Side-chain variants of a minibinder against a ParA family protein

The starting design was a 65-residue minibinder, modelled with its single strand paired between strands of a ParA family protein from Acetobacteraceae and its helices and loops spread over the surrounding surface. All structures and outcomes described here are predictions from a structural model, plausible but untested by experiment.

Target sequence: MSVATVDFDTQRTLTKWISRRENNGIDVPGIENYIADPDNEEAARDVLKIDDVDIVFVDTPPSIDHYPGTMKLLAQNVDLVLVPTKVGISDTESAEQLLEVLASWNVPTLAVINLVKISAKRPLKKAKQRIVGLAELSAVDIPDYTDFLVADEAGLGATEVSKCNGADAIAAFWADVKRIINRKTGRGV

Starting binder sequence: MSPAEERRAARKPPHPKLFIVAPSWLIRLLLGDPATRYVSRAEKRQRMADREEVFPGLRASPAFR

Modelled complex:
Amino acid sequence: MSVATVDFDTQRTLTKWISRRENNGIDVPGIENYIADPDNEEAARDVLKIDDVDIVFVDTPPSIDHYPGTMKLLAQNVDLVLVPTKVGISDTESAEQLLEVLASWNVPTLAVINLVKISAKRPLKKAKQRIVGLAELSAVDIPDYTDFLVADEAGLGATEVSKCNGADAIAAFWADVKRIINRKTGRGV
Amino acid sequence: MSPAEERRAARKPPHPKLFIVAPSWLIRLLLGDPATRYVSRAEKRQRMADREEVFPGLRASPAFR
Repeated sequence: MSVATVDFDTQRTLTKWISRRENNGIDVPGIENYIADPDNEEAARDVLKIDDVDIVFVDTPPSIDHYPGTMKLLAQNVDLVLVPTKVGISDTESAEQLLEVLASWNVPTLAVINLVKISAKRPLKKAKQRIVGLAELSAVDIPDYTDFLVADEAGLGATEVSKCNGADAIAAFWADVKRIINRKTGRGV
Repeated sequence: MSPAEERRAARKPPHPKLFIVAPSWLIRLLLGDPATRYVSRAEKRQRMADREEVFPGLRASPAFR
């Protein structure tokens, strides 16, 4: 599968990560990254015309409200929106509000729990119950490991770091994403 | 058809591509998965130049310094 990325976030965090990757001296594959302005709907339309890769990851601003035209255009024309949430009540309420908007637009979603270092069983169960009532939830929880910060600093993915704690969870989550896309679209990813 | 458009057409997969929206931190953790094919730096530069010519709303990131 071939991959491209598009950075719509004005902070350019994804693009900065790509720069660290290209400059880290580690022999890893190049990642095809583009910059698009979130206030430019023509850029969103051009993103949707990319047709010579298997996957396009689209990094969007953190809020629908800042760039509503662009965000709606992208969301309504993509195959899946990934919605991570922590287990705290304010985190899950924010995720629920986003999932409700996306559902009202008929946008396919997959929610995933993003753990903090210490997760009590009752808040985790409660968060899962609230999310499952609104959207499909991945069976894989993303753990909170410091090795993810090490990977990020080096411009590497979790599976590119030797002995990365949590790399197996990231690989399992990606397998769950592919399975769900295949079920929803009939595509063989 | 321009050379850029010819190269793009030759790269098209046999099935529709997938678009996935996600927050940046999650995308960054997922990238580099061994099951995902990545292109050489030379091919990356060519694809980025071609797309800027064909799709003016996209701007290639400065990948090399």

The binder's strand, Leu18 to Ala22, made backbone hydrogen bonds with target Asp54, Val56 and Val58 on one side and Asp79, Leu80 and Leu82 on the other. Ahead of it, basic side chains in and after the first helix faced target Asp51 and Asp52. The second helix laid hydrophobic residues against target Trp17, Phe57, Phe173 and Trp174, while the third helix and the tail ran alongside target Gly30 to Ile35. Each variant was made from the best design so far, the incumbent, and compared with it.

Histidine in place of binder Lys12, together with tyrosine in place of Arg59, was predicted to be neutral for binding. His12 exchanged a salt bridge with target Asp51 for a hydrogen bond to that residue's backbone. Tyr59 removed a positive charge near target Arg12 and kept the backbone pairing with Ile35. A lost attraction and a relieved repulsion may have cancelled, and the starting design remained the incumbent.

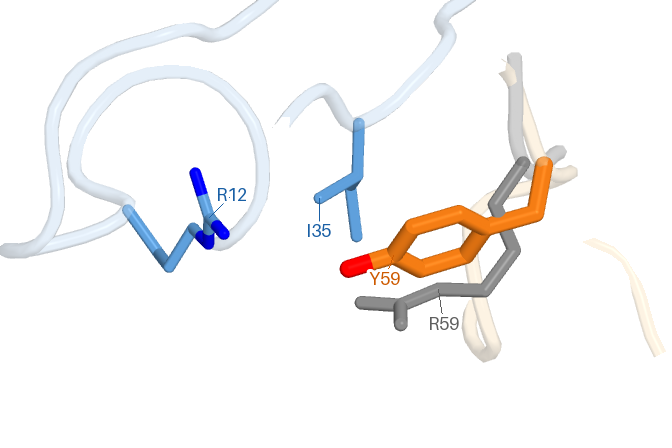
Tyrosine in place of binder Arg59, near target Arg12 and Ile35, with the old side chain in gray, the new one in orange and target residues in blue. Here and below, any dashes link polar atoms that lie close in one sampled model; some don't hold up in repeat predictions, and the text doesn't count them.

The model suggested that serine in place of binder Met48, with tyrosine in place of Ala60, did not affect recognition of the target. Ser48 gave up the methionine's contact with target Tyr34, whereas Tyr60 extended the alanine's contact with that ring to Glu32 and Asn33. Packing apparently shifted from one binder position to another without net gain, and neither change was kept.

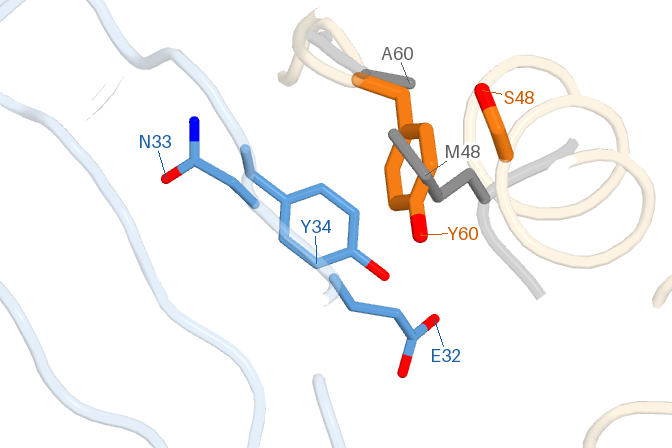
Tyrosine in place of binder Ala60 and serine in place of Met48, beside target Glu32, Asn33 and Tyr34.

According to the structural model, glycine in place of binder Arg37 left binding unaffected. The arginine had made a backbone hydrogen bond with target Met1, which the glycine only grazed. That link to the end of the target chain seemed to count for little, and the incumbent stood.

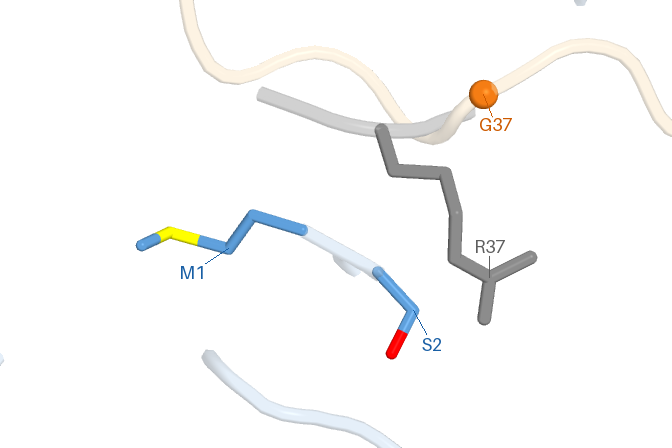
Glycine in place of binder Arg37, near target Met1 and Ser2.

Relative to the incumbent, tyrosine in place of binder Phe19, with glutamate in place of Arg51, seemed to leave predicted complex formation unaffected. Tyr19 stayed among target Val47, Leu48, Val56 and Val78 and added hydrogen bonds to the nearby backbone. Glu51 lost the arginine's salt bridges with target Glu32 and Asp52 and brought a negative charge close to the latter. The effects may have offset each other, and both changes were set aside.

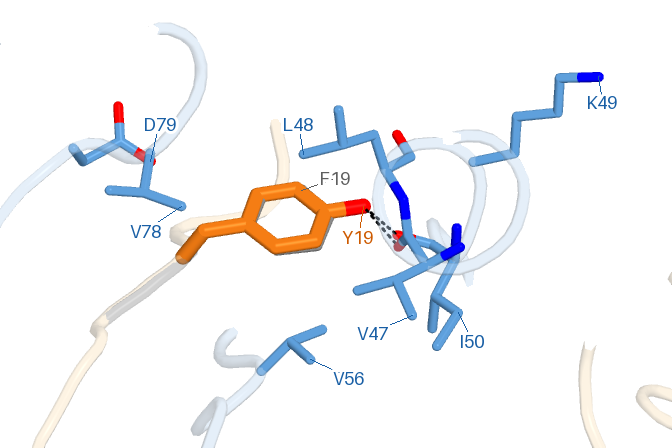
Tyrosine in place of binder Phe19, among target Val47, Leu48, Ile50, Val56 and Val78.

Predicted affinity with arginine in place of binder Lys44 turned out higher. In the third helix, the lysine had formed a salt bridge with target Glu22 and touched Gly30 and Ile31. The arginine lay against target Gly30 and Glu32 without that bridge, and binder Met48 gained contact with target Asn33. The broad guanidinium group may have fitted this surface better, although the contacts gave no clear explanation. This variant became the incumbent.

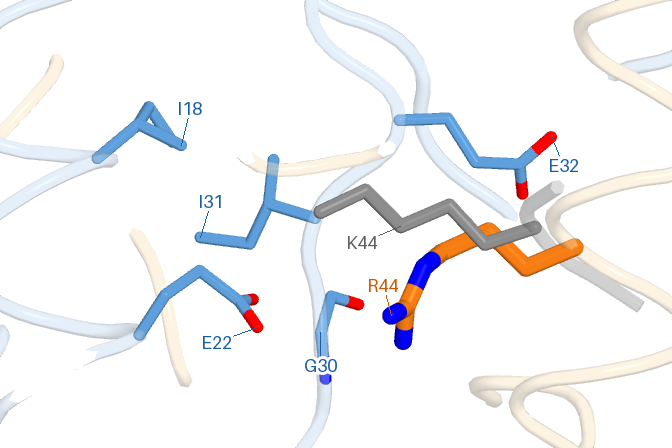
Arginine in place of binder Lys44, near target Glu22, Gly30, Ile31 and Glu32.

For binding to the target, valine in place of binder Arg28 was predicted to be detrimental. From the second helix, the arginine had reached across target Leu14 and Trp17 and formed a salt bridge with Asp152. Valine retained only the contact with Trp17. The lost reach and charge pairing probably outweighed any relief of repulsion from target Arg20, and the arginine was kept.

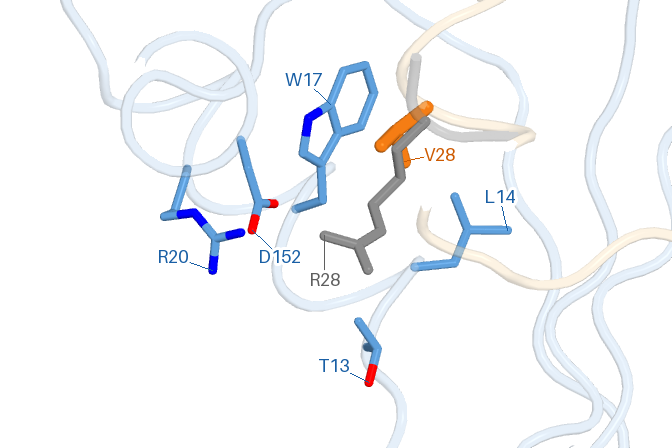
Valine in place of binder Arg28, near target Leu14, Trp17, Arg20 and Asp152.

The model suggested that glycine in place of binder Ala22, with valine in place of Arg59, made no difference to recognition. Gly22 lost a contact with target Leu82. Val59 shed both the repulsion from target Arg12 and a salt bridge that the incumbent's arginine made with target Asp37. Both positions preserved their backbone hydrogen bonds, which perhaps mattered more than the side chains. Neither change was carried forward.

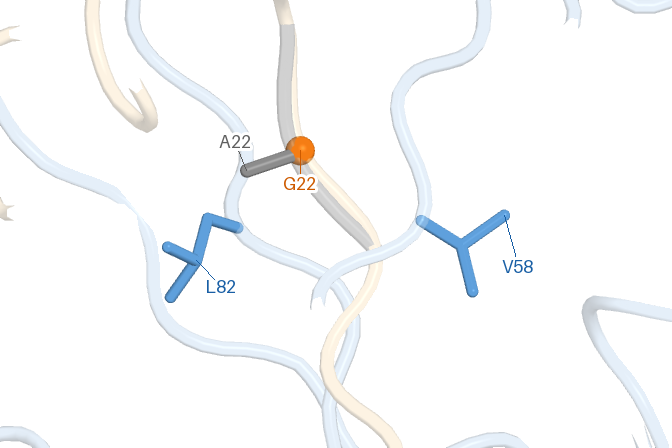
Glycine in place of binder Ala22, beside target Val58 and Leu82.

According to the structural model, tyrosine in place of binder Phe55 decreased binding. The phenylalanine, in the loop after the third helix, had rested against target Asp46, Lys49 and Ile50. Tyrosine gained a hydrogen bond to the backbone of Lys49 but no longer touched Ile50. A hydroxyl must give up water to enter an interface, and the new bond may not have repaid that cost and the lost packing. Phenylalanine stayed.

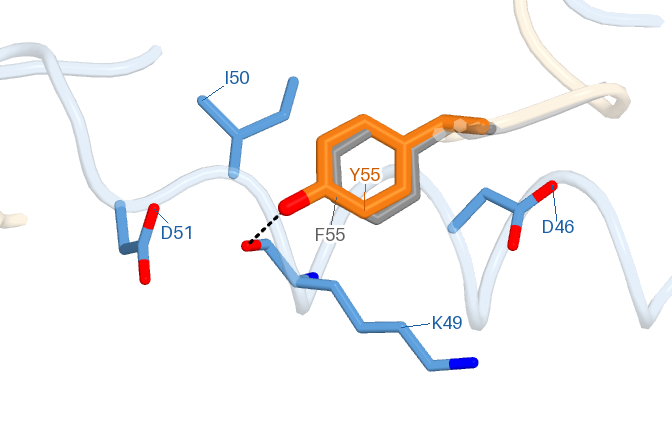
Tyrosine in place of binder Phe55, near target Asp46, Lys49 and Ile50.

Arginine in place of binder Tyr38 seemed to leave modelled complex formation as it was in the incumbent. The tyrosine had touched target Pro29, while the arginine also reached Val28 and Asp27, forming a salt bridge with the latter and a hydrogen bond to its backbone. Competition from water may have limited the value of these polar contacts between loops. The change was not retained.

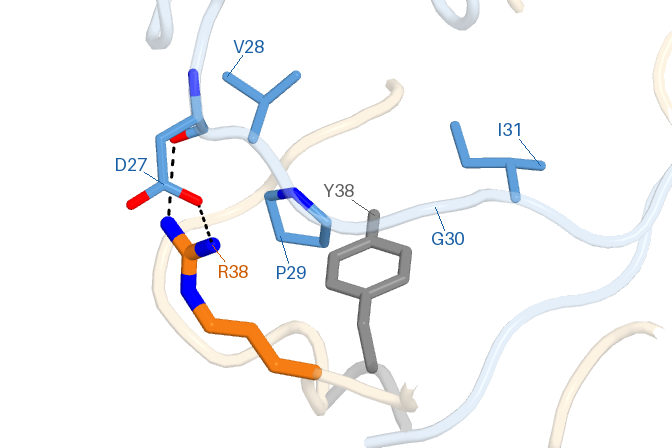
Arginine in place of binder Tyr38, along target Asp27, Val28 and Pro29.

Computed affinity turned out lower with tyrosines in place of both binder Arg28 and Leu29. Tyr28 kept contact with target Trp17 but lost Leu14, and offered Asp152 a hydrogen bond instead of a salt bridge. Tyr29 still met target Phe148 and Ile170 but lost the backbone hydrogen bond with Ala158. The result agreed with a preference for arginine at position 28, although either change could have been responsible, and both were dropped.

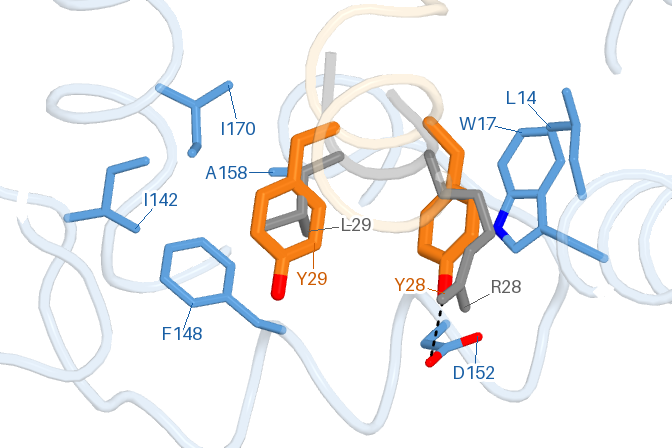
Tyrosines in place of binder Arg28 and Leu29, among target Leu14, Trp17, Phe148, Asp152, Ala158 and Ile170.

Asparagine in place of binder Arg51 was predicted to be beneficial for binding. The salt bridges with target Glu32 and Asp52 disappeared, but the asparagine kept the packing and hydrogen bond with target Tyr34 and formed a hydrogen bond with Asp52. A compact, neutral amide apparently suited this site better than a long cation, without the repulsion that glutamate had introduced. The variant became the incumbent, carrying Arg44 and Asn51.

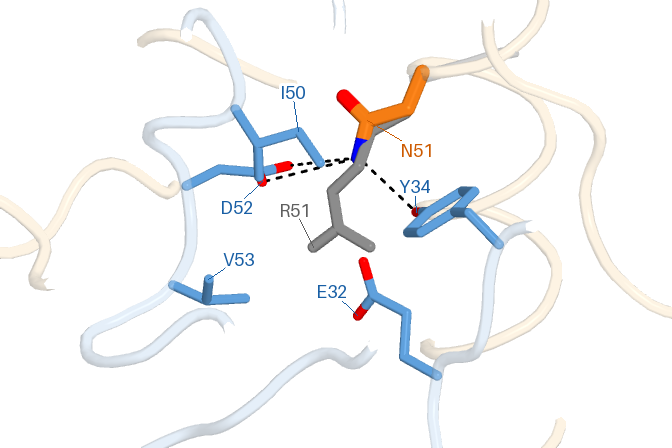
Asparagine in place of binder Arg51, near target Glu32, Tyr34 and Asp52.

The model suggested that glutamine in place of binder Ala22 hindered recognition. The longer side chain reached target Thr60, Pro61 and Pro62, but the contact with Leu82 and the backbone hydrogen bond with Val58 were lost. At the strand's other end, binder Leu18 also lost its pairing with target Asp54 and Val56. Accommodating glutamine seemed to disturb the strand as a whole, so alanine remained.

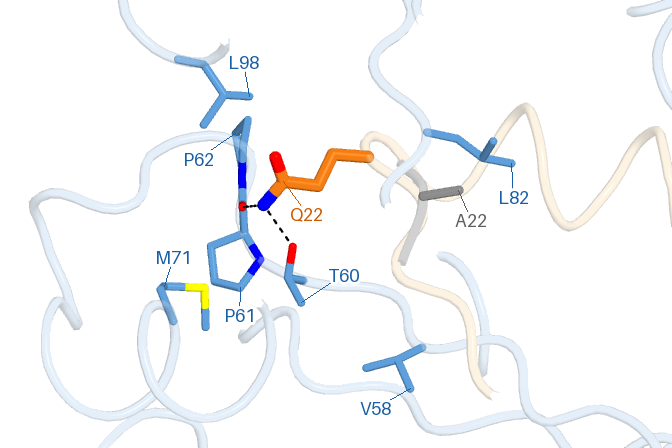
Glutamine in place of binder Ala22, among target Val58, Thr60, Pro61, Pro62 and Leu82.

According to the structural model, arginine in place of binder Lys12, with alanine in place of Pro34, increased binding. Arg12 reproduced the lysine's salt bridge with target Asp51. Whereas the proline had only brushed target Thr159, Ala34 settled against Phe57 and Trp174, and neighboring binder Asp33 gained a hydrogen bond to Thr159. Removing proline may have let the end of the second helix sit more closely, though the changes were not tested separately. Both passed into the new incumbent.

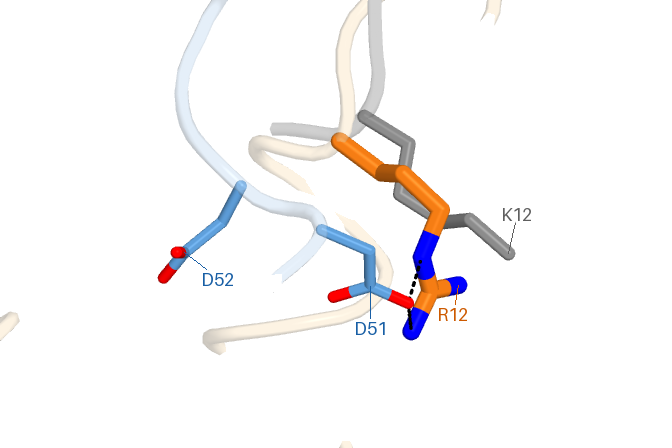
Arginine in place of binder Lys12, beside target Asp51 and Asp52.

Compared with that incumbent, alanine in place of binder Val21 seemed not to alter predicted complex formation. It lost contact with target Val81 but kept Val78 and the backbone pairing with Leu80 and Leu82. The valine's extra methyl groups apparently contributed little, and the incumbent stood.

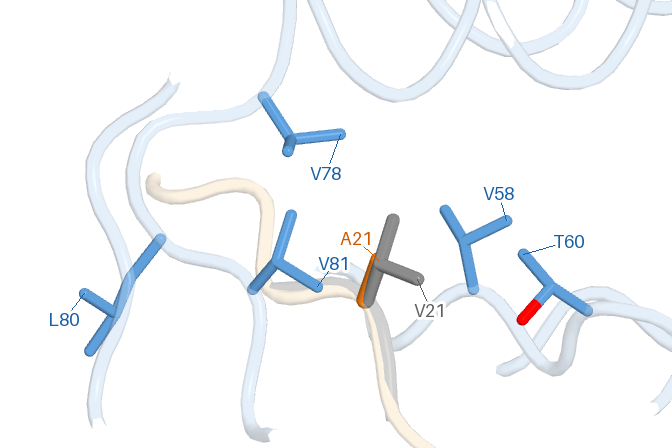
Alanine in place of binder Val21, near target Val78, Leu80 and Val81.

Predicted affinity turned out higher with proline in place of binder Lys17 and tryptophan in place of Val21. Trp21 kept the valine's contacts, extended to target Met71 and Ala75, and formed a hydrogen bond with Thr60. Pro17 lost a hydrogen bond to target Arg187 but added contacts with Val53 and Val56. The indole plausibly filled space that neither valine nor alanine could reach, while proline may have stiffened the approach to the strand. Their shares could not be separated, and both joined the incumbent.

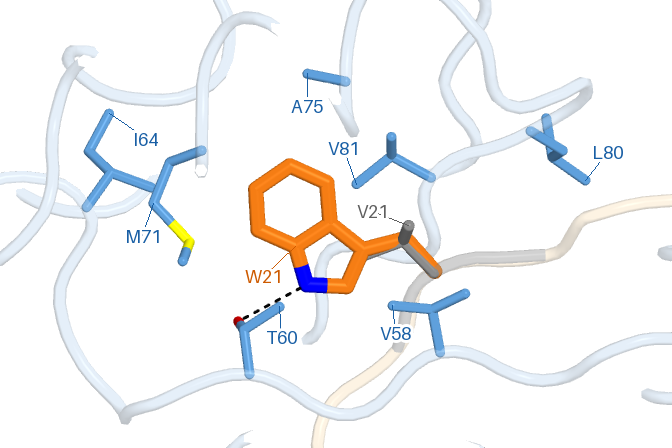
Tryptophan in place of binder Val21, among target Thr60, Met71, Ala75 and Val81.

For binding to the target, methionine in place of binder Arg41 was computed to be neutral. A salt bridge with target Glu22 gave way to simple contact with the same residue, suggesting that this charge pair was dispensable. The change was not adopted.

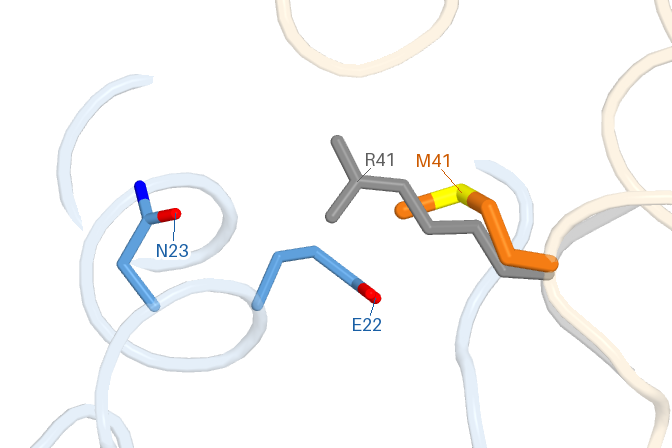
Methionine in place of binder Arg41, near target Glu22 and Asn23.

The model suggested that glutamate in place of binder Ala34, with histidine in place of Tyr38, impaired recognition. Glu34 gained a salt bridge with target Lys178 and a hydrogen bond with Trp174, and traded contact with Phe57 for Ile55. His38 stayed on the target loop but lacked the hydrogen bond that the incumbent's tyrosine made to the backbone of Asp27. A carboxylate in largely hydrophobic surroundings may have been costly, though the histidine could also have contributed. Neither change was kept.

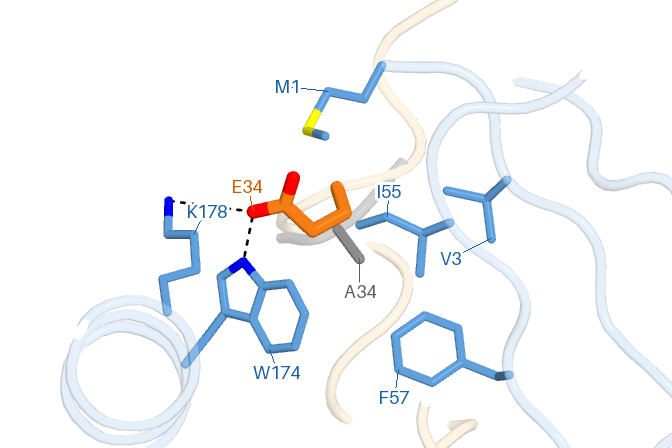
Glutamate in place of binder Ala34, among target Ile55, Phe57, Trp174 and Lys178.

According to the structural model, glutamate in place of binder Asp33, with arginine in place of Tyr38, left binding unaffected. Glu33 repeated the aspartate's contacts with target Thr159, Ala171 and Trp174. Arg38 again added a salt bridge with target Asp27 to no evident advantage, and the incumbent was retained.

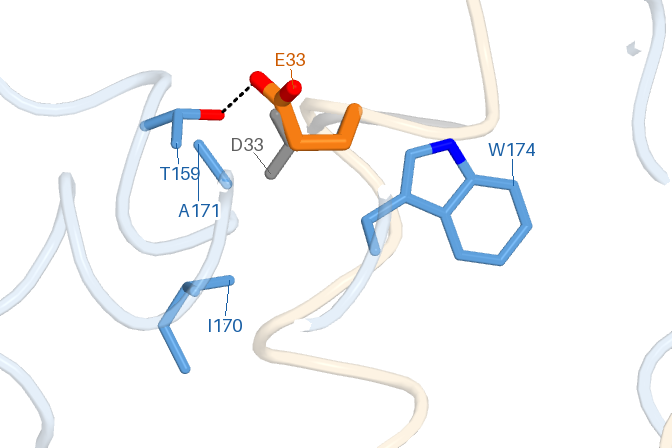
Glutamate in place of binder Asp33, near target Thr159, Ala171 and Trp174.

The best design overall therefore carried Arg12, Pro17, Trp21, Ala34, Arg44 and Asn51. It ranked far above the starting design in the predictions, and its interface was modelled with confidence.

Final binder sequence: MSPAEERRAARRPPHPPLFIWAPSWLIRLLLGDAATRYVSRAERRQRMADNEEVFPGLRASPAFR

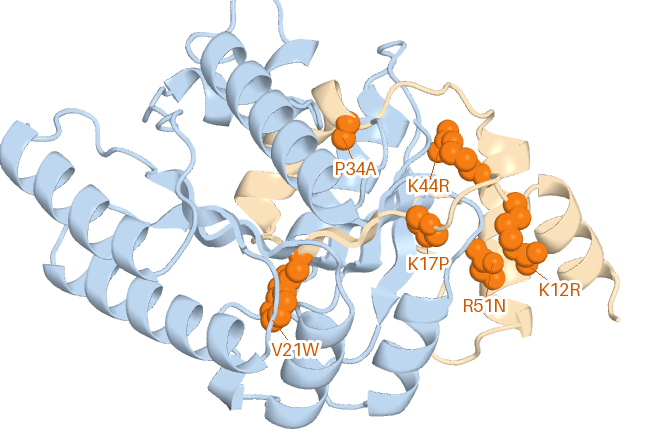
The whole final complex, with the target in pale blue, the binder in pale orange and the side chains that differ from the start as orange spheres.

Against this target, the predictions favored a binder whose strand at positions 18 to 22 stayed paired on both edges, with hydrophobic side chains at 18 to 20 and a small residue at 22. Tryptophan at 21, reaching toward target Met71 and Ala75, was favored in combination with proline at 17. The second helix supplied a hydrophobic face through Trp25, Leu26, Ile27 and Leu29 to Leu31, although most of these were never varied. It fared best with arginine at 28, paired with target Asp152, and alanine at 34, which entered alongside arginine at 12. Further along the binder, the preferences were arginine at 44, a short neutral amide at 51 and phenylalanine at 55.

The predictions argued against glutamine at binder position 22, valine at 28 and tyrosine at 55, and against the combinations of tyrosines at 28 and 29 or glutamate at 34 with histidine at 38. Adding or removing a charge at 37, 38 or 41 made little difference. On the whole, they favored close fit and intact strand pairing over additional salt bridges or side-chain hydrogen bonds.